# A nanobody against a YCII-related protein

The nanobody covered one face of a helix, along with nearby loop and strand residues, on a YCII-related domain-containing protein from Actinomycetes. The target sequence may represent a single domain of that protein. Every structure and every effect on binding described here was predicted by computation, and none was measured.

Target sequence: MYLAVTAYRNGQLPPQPAVEEHWCYLDARYAERRLLCSGPQRAGTGGVLVVRAEDEESARALLDGDPLVRDGHVSYTLTAFRATRAADRAWVDP

Starting nanobody: QVQLQESGGGLVQAGGSLRLSCAASGRGNIILSMGWYRQAPGKERELVATIIDEILLYYADSVRGRFTIARDNAKNTVYLQMNSLNPEDTAVYYCNAIIIPSGRTKSKRYWGQGTQVTVSS

Predicted structure:
Amino acid sequence: MYLAVTAYRNGQLPPQPAVEEHWCYLDARYAERRLLCSGPQRAGTGGVLVVRAEDEESARALLDGDPLVRDGHVSYTLTAFRATRAADRAWVDP
Amino acid sequence: QVQLQESGGGLVQAGGSLRLSCAASGRGNIILSMGWYRQAPGKERELVATIIDEILLYYADSVRGRFTIARDNAKNTVYLQMNSLNPEDTAVYYCNAIIIPSGRTKSKRYWGQGTQVTVSS
Repeated sequence: MYLAVTAYRNGQLPPQPAVEEHWCYLDARYAERRLLCSGPQRAGTGGVLVVRAEDEESARALLDGDPLVRDGHVSYTLTAFRATRAADRAWVDP
Repeated sequence: QVQLQESGGGLVQAGGSLRLSCAASGRGNIILSMGWYRQAPGKERELVATIIDEILLYYADSVRGRFTIARDNAKNTVYLQMNSLNPEDTAVYYCNAIIIPSGRTKSKRYWGQGTQVTVSS
């Protein structure tokens, strides 16, 4: 599992069409079961995504495909973790 | 079954004000954005104002400083306060929302039926 934290580059809000394209991108990744959950940070500085990926390369590929990342509106960090506990094992077990 | 119900349009003289409202029906929906588009005769539909995630406010340059968007989260209702209206603001105004319906994970765009705003000189 990977925790992705995104931040708006230079504190600049992304254009509204880019946010809409980002939502379409997320919808497809949820349909592929590659995202557990995601949402905007309460502080308004970016977002958070919990990514189901086999390795860091796959997690980065998912993030780099996001229109907000691809088009330079956000940067991100990744933290690898093992989901030893979950409310639903179907989301975290292979 | 998400529906958007608009109100508040009408005829007003230049320099006047109108307030549009739009309510989203249904319970348990996650509303990603609510806002307003407009379409004048012979022109393309254009963004007027939108509020995303209750935080991000976007305005068309032509309305900035004159129009204010606000959302009442308890009522799932968005308002557009339109001040200093001029004849170029004459259009059909459409409520727009992007919503994840209750029990779903995929977002969908919804449109209101439109409300006419006419600004006379």

Residues are numbered sequentially along each chain, without an antibody numbering scheme. Substitutions were always in the nanobody, and each variant was made from, and compared with, the best design so far.

## The helix face and its borders

The first variant was S33V/I52A. S33 in CDR1 had rested against target W23, while I52 in CDR2 had spanned target Q16, V19 and W23. The pair was predicted to be damaging, and no reliable binding pose emerged. Alanine probably left a gap over the helix, though the branched valine may also have fitted poorly.

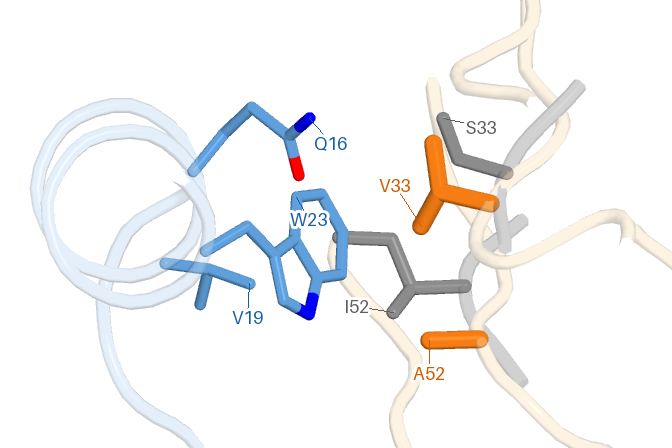
I52A and S33V near target Q16, V19 and W23, with old side chains in gray, new ones in orange and target residues in blue. Here and below, any dashes link polar atoms that lie close in one sampled model; the text goes by what most predictions agree on, which may be fewer bonds.

L56S/R109G changed a CDR2 leucine that lay against target L13 and a CDR3 arginine that formed a salt bridge with target E20. It came out behind in the prediction, with the nanobody's placement uncertain. Losing either the hydrophobic contact or the charge pair could have been responsible.

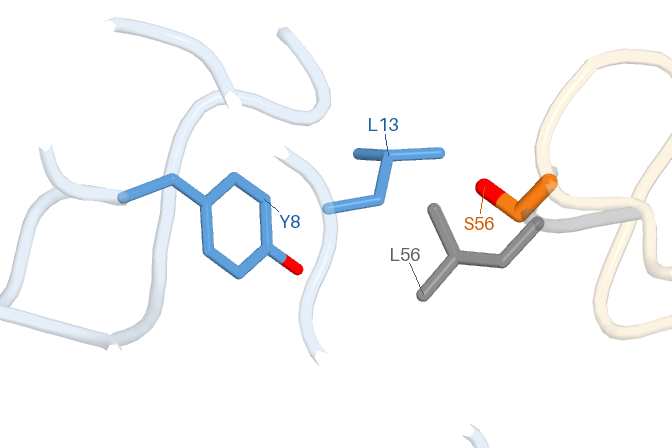
L56S near target Y8 and L13, with the variant laid onto the earlier design's pose.

Next came L32Q/T50G, where L32 in CDR1 had touched target W23 and T50 in CDR2 had touched target Q16. The prediction put this variant behind and gave no dependable complex. Glutamine may have been too polar a partner for the tryptophan, and glycine had no side chain to offer Q16.

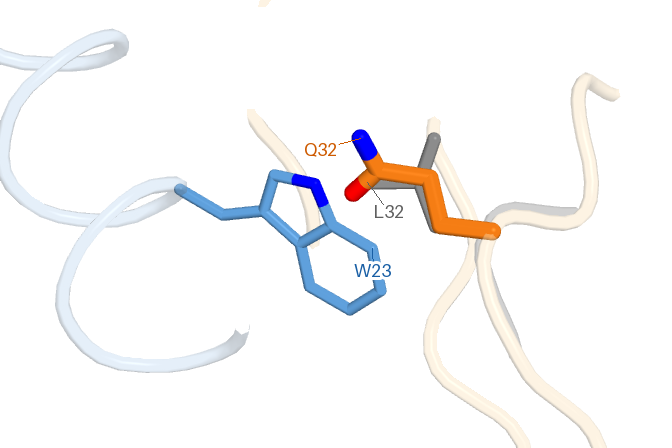
L32Q beside target W23.

S33A/I98S altered the serine against target W23 and a CDR3 isoleucine that lay across target E20 and W23. These substitutions were predicted to be tolerated, but brought no clear gain and were not kept. Both new residues still touched W23, although S98 no longer reached E20. Neither the serine hydroxyl nor the full bulk of the isoleucine appeared essential.

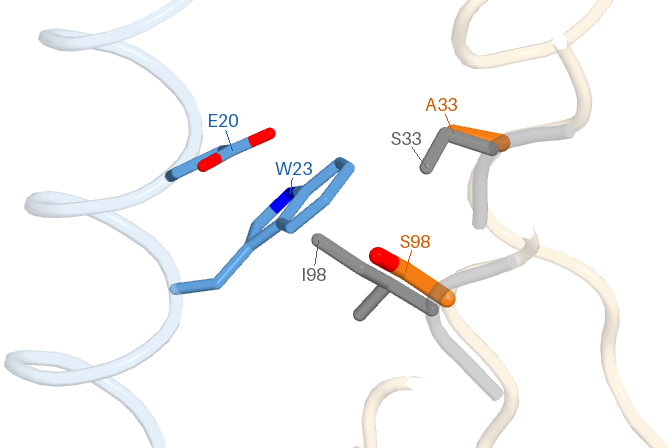
I98S and S33A near target E20 and W23.

In L56P/I98Q, the residues replaced were the leucine against target L13 and the same isoleucine over target E20 and W23. This combination was predicted to be damaging and yielded no trustworthy pose. Proline may have distorted CDR2, or glutamine may have fitted less easily than serine at position 98.

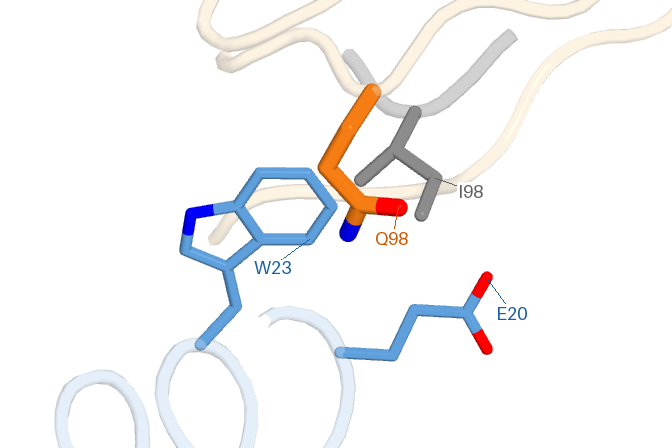
I98Q near target E20 and W23.

S107A/R109Y addressed the helix's acidic residues. S107 in CDR3 had hydrogen-bonded to target D27 through both backbone and side chain, and R109 had paired with target E20. The variant fell behind the starting design in the prediction, and its position on the target was unresolved. Removing a hydroxyl and a positive charge probably left the carboxylates with poorer partners.

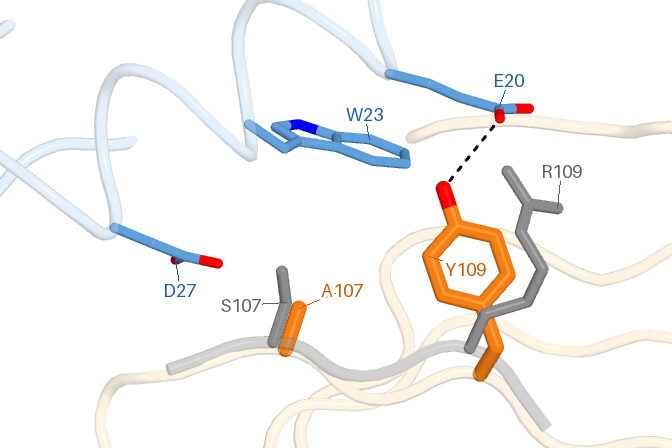
S107A and R109Y near target E20, W23 and D27.

## The CDR3 and CDR2 loops

T105V/K106L replaced neighbours in CDR3, of which T105 had only grazed target D27 and K106 had packed against it. The change was predicted to be advantageous, and this variant became the best design so far. V105 now lay against target Y30, while L106 kept the contact with D27. Nonpolar packing seemed to suit this end of the helix, with no evident need for the lysine's charge.

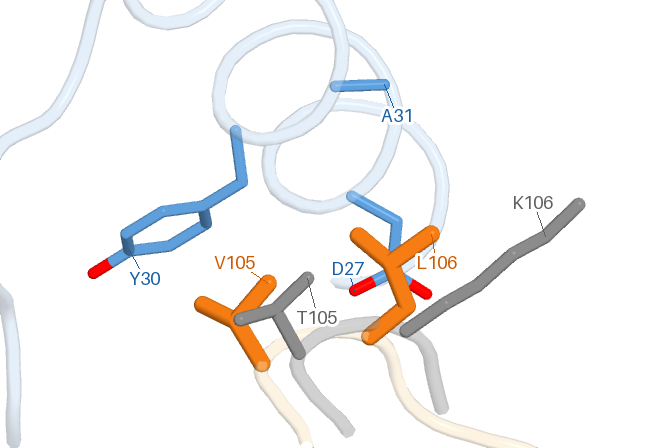
K106L and T105V near target D27, Y30 and A31.

D53Y/I55Y followed in CDR2, where D53 had touched target P40 and I55 had scarcely reached target G44. It came out far ahead in the prediction, and both tyrosines were carried forward with V105 and L106. Y53 packed against target W23 and P40 and hydrogen-bonded to W23. Y55 rested on G44 and hydrogen-bonded to target Y8. The larger side chains plausibly filled unused space while supplying polar partners, though their separate contributions were unknown.

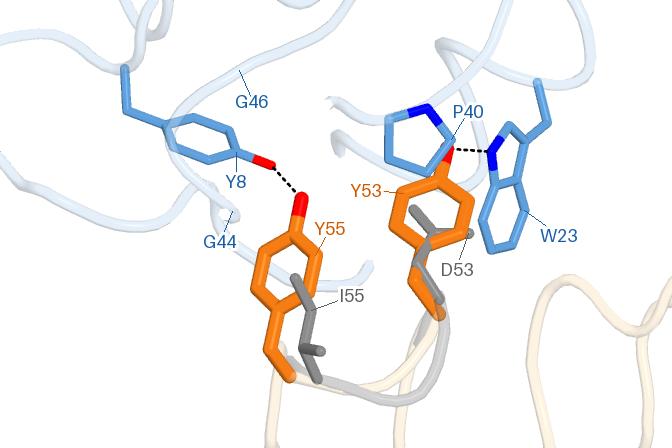
D53Y and I55Y near target Y8, W23, P40 and G44.

## Side chains along the helix and adjoining loops

I52V/Y53W shortened the isoleucine then touching target V19 and W23 and enlarged the tyrosine that contacted target W23 and P40. The prediction placed it behind the best design so far. V52 kept W23 but lost V19, and W53 retained the packing without the hydrogen bond. Extra ring area apparently did not make up for those losses.

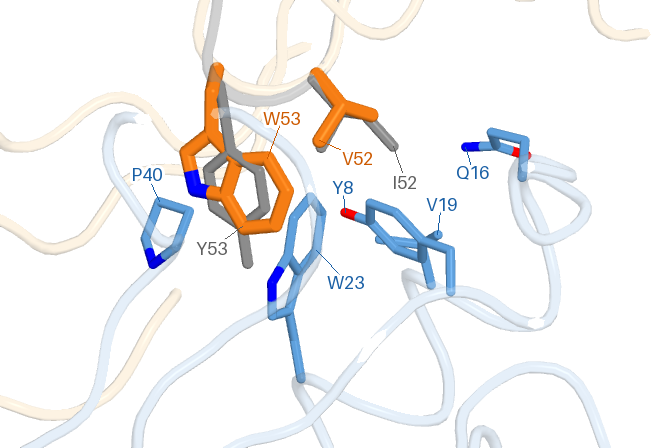
Y53W and I52V near target V19, W23 and P40.

Y58W/I98W introduced tryptophans in CDR2 and CDR3. Y58 had hydrogen-bonded to the backbone of target P14 and lain along P14, P15 and Q16, while I98 had covered target E20 and W23. Together the substitutions were predicted to be damaging. W58 made no lasting contact. W98 kept the earlier packing, added target C24 and hydrogen-bonded to E20, and nanobody I52 gained contact with Q16. The loss at position 58 probably outweighed these additions.

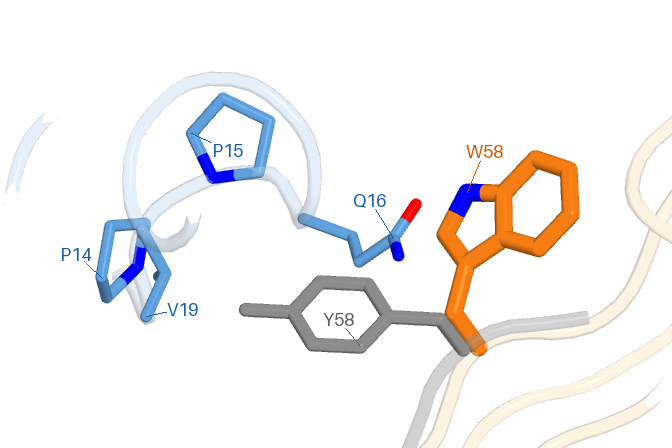
Y58W near target P14, P15, Q16 and V19.

Y53D/Y55G removed the tyrosine bonded to target W23 and packed on W23 and P40, along with the one that contacted target Y8 and G44. This variant came out far behind in the prediction. D53 merely brushed W23, and G55 had no stable partner. The result supported the value of these two positions together without separating them.

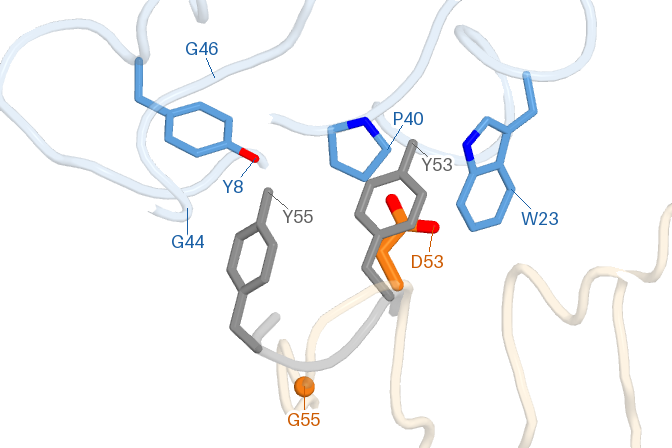
Y53D and Y55G near target Y8, W23, P40 and G44.

S107G/R109G took away the serine hydrogen-bonded to target D27 and the arginine paired with target E20. It was predicted to be severely damaging, and no convincing pose was found. The glycines lacked side chains for the acids and may also have loosened CDR3. Every variant that replaced R109 lost ground, although each carried a second substitution.

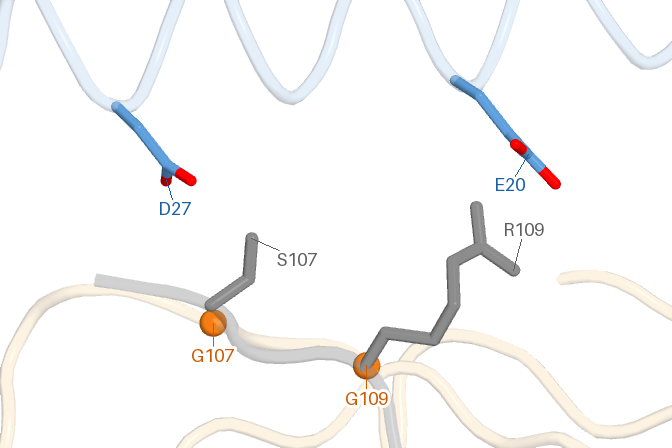
S107G and R109G near target E20 and D27, with the variant laid onto the earlier design's pose.

In I52Y/V105Y, tyrosines replaced the isoleucine against target V19 and W23 and the valine against target Y30. The variant trailed in the prediction. Y52 packed on target Q16, V19, E20 and W23 and hydrogen-bonded to Q16 and E20. However, nanobody T50 lost its contact with Q16, and Y105 left Y30 and only skimmed target D27. Those losses may have mattered more, since the contacts of Y52 alone did not explain the result.

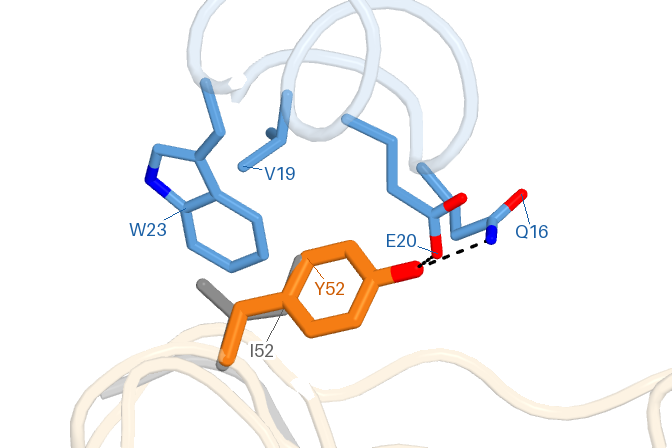
I52Y near target Q16, V19, E20 and W23.

S33D/Y53F changed two partners of target W23: the serine resting on it, and the tyrosine that hydrogen-bonded to it and also touched target P40. The pair was predicted to be highly damaging and left the binding mode undetermined. Aspartate may have buried a charge against the tryptophan, close to acidic target E20. Phenylalanine also lacked the tyrosine's hydroxyl, so the cause could not be narrowed to either position.

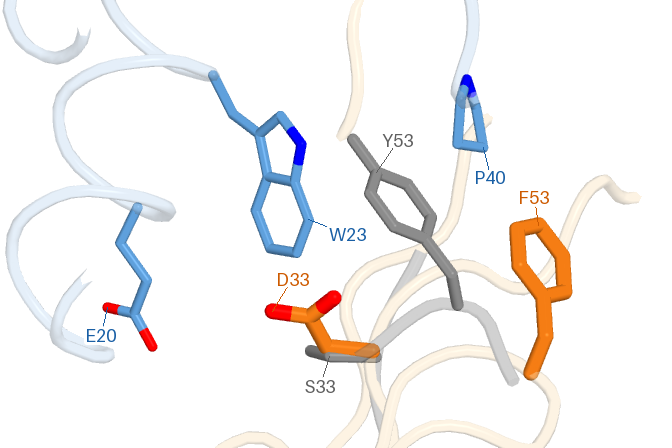
Y53F and S33D near target E20, W23 and P40, with the variant laid onto the earlier design's pose.

## The CDR2 turn and the flanks of the interface

E54G/Y55R replaced a CDR2 glutamate with no steady target contact and the tyrosine that had hydrogen-bonded to target Y8 and rested on G44. It came out ahead in the prediction and became the best design so far. G54 made no lasting contact either, while R55 traded the tyrosine's interactions for a hydrogen bond to the backbone of target R42. Arginine's reach may have suited this loop. Glycine could also have eased the turn or helped by removing a negative charge near an acidic surface.

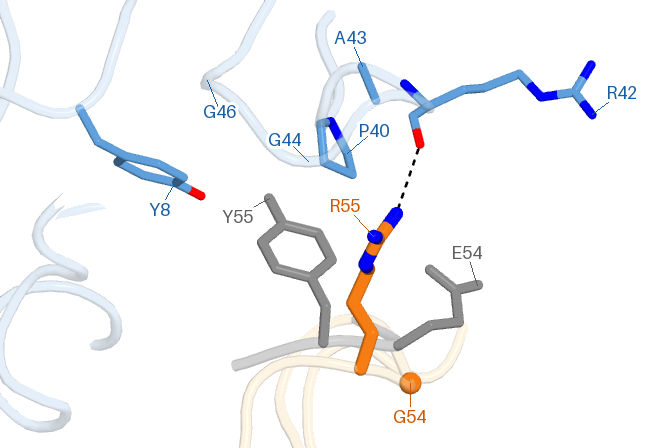
Y55R and E54G near target Y8, P40, R42, A43 and G44.

L32I/R55G altered the leucine on target W23 and the arginine bonded to the backbone of target R42. The predicted damage was large, and the nanobody could not be placed with confidence. Glycine could not supply the arginine's hydrogen bond, and consecutive glycines may have made the turn too flexible. Isoleucine's different branching might also have disturbed the fit at W23.

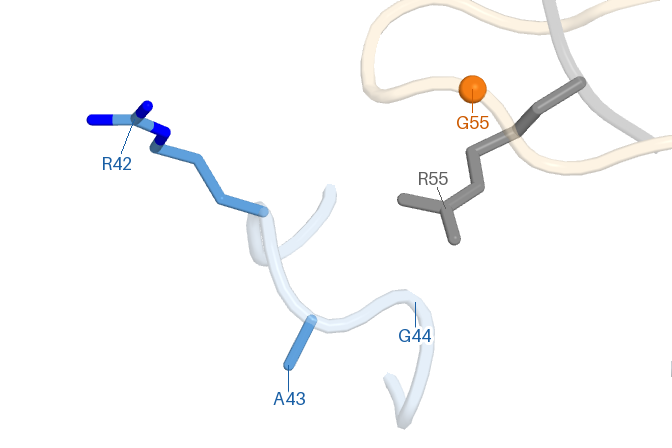
R55G near target R42, A43 and G44.

With Y53D/R55V, the residues exchanged were the tyrosine contacting target W23 and P40 and the arginine reaching target R42. The prediction left this variant far behind. D53 touched P40 but not W23, and V55 had no persistent contact. Both side chains were probably too short to reproduce the earlier interactions.

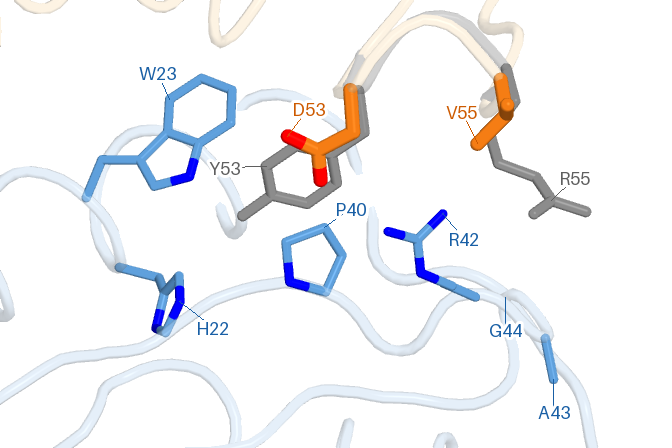
Y53D and R55V near target W23, P40, R42 and G44.

I52V/Y58I changed the isoleucine over target V19 and W23 and the tyrosine that bonded to the target P14 backbone and packed on P15 and Q16. These substitutions were predicted to be strongly damaging. V52 again lost V19 while holding W23, and I58 touched only Q16. The smaller aliphatic residues seemed unable to cover this stretch or replace the hydrogen bond.

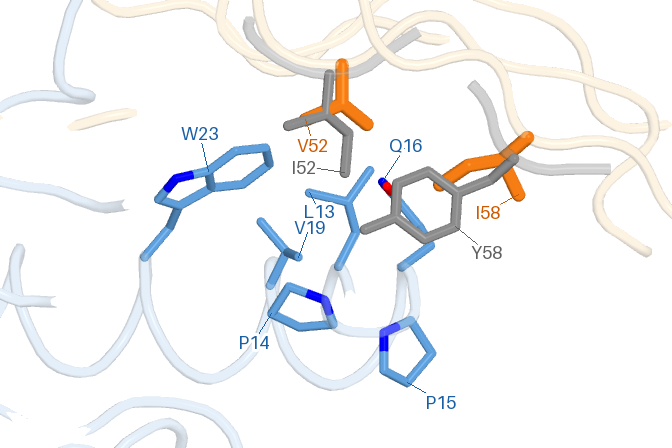
Y58I and I52V near target P14, P15, Q16, V19 and W23.

Y58D/L106Q acted on opposite flanks, replacing the tyrosine along target P14, P15 and Q16 and the leucine against target D27. It ended up far behind in the prediction. Neither new residue held a steady contact, the pose shifted, and framework L47 of the nanobody lost its packing on Q16. Weakening both flanks at once may have let the nanobody slip.

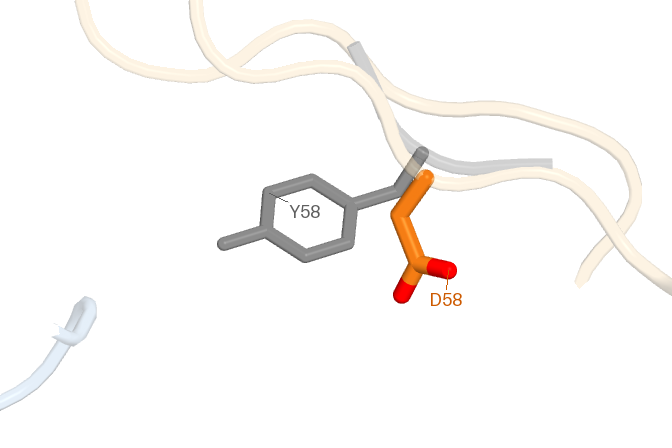
Y58D, with the old binder laid onto the new pose and no target residue close enough to be drawn.

## The whole interface

The best design overall carried D53Y/E54G/I55R/T105V/K106L relative to the start. It came out far ahead of the starting nanobody in the prediction, with a confidently modelled interface.

Final nanobody: QVQLQESGGGLVQAGGSLRLSCAASGRGNIILSMGWYRQAPGKERELVATIIYGRLLYYADSVRGRFTIARDNAKNTVYLQMNSLNPEDTAVYYCNAIIIPSGRVLSKRYWGQGTQVTVSS

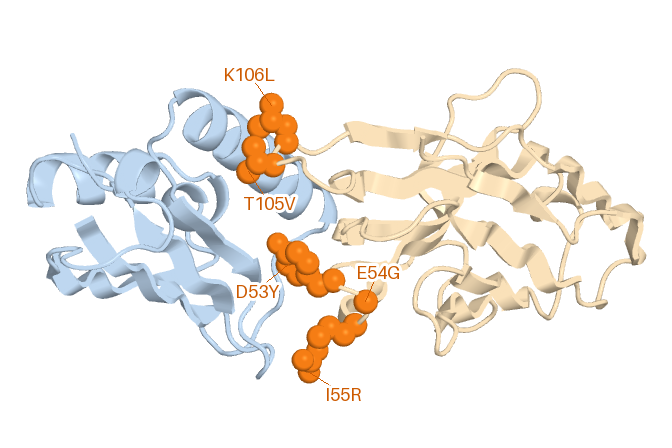
The final complex, with the target in pale blue, the nanobody in pale orange and side chains that differ from the start as orange spheres.

The predictions favored close packing around target W23, supplied by nanobody L32, S33, I52, Y53 and I98. Position 33 accepted serine or alanine, and position 98 tolerated serine in that alanine variant. Isoleucine at 52 also reached target V19, while tyrosine at 53 combined packing on W23 and P40 with a hydrogen bond. Because substitutions came in pairs, all these single-position preferences remained inferences.

Around that centre, the predictions favored leucine at 56 against target L13, tyrosine at 58 along target P14 to Q16, and a long hydrogen-bond donor at 55, best as arginine following G54. In CDR3 they favored nonpolar V105 and L106 against target Y30 and D27, with S107 hydrogen-bonding to D27 and R109 pairing with target E20. They argued against aspartate at 33, 53 or 58, short side chains at 55, and removal of the serine and arginine facing the helix's acids. Added bulk was not favored when it came at the cost of existing contacts.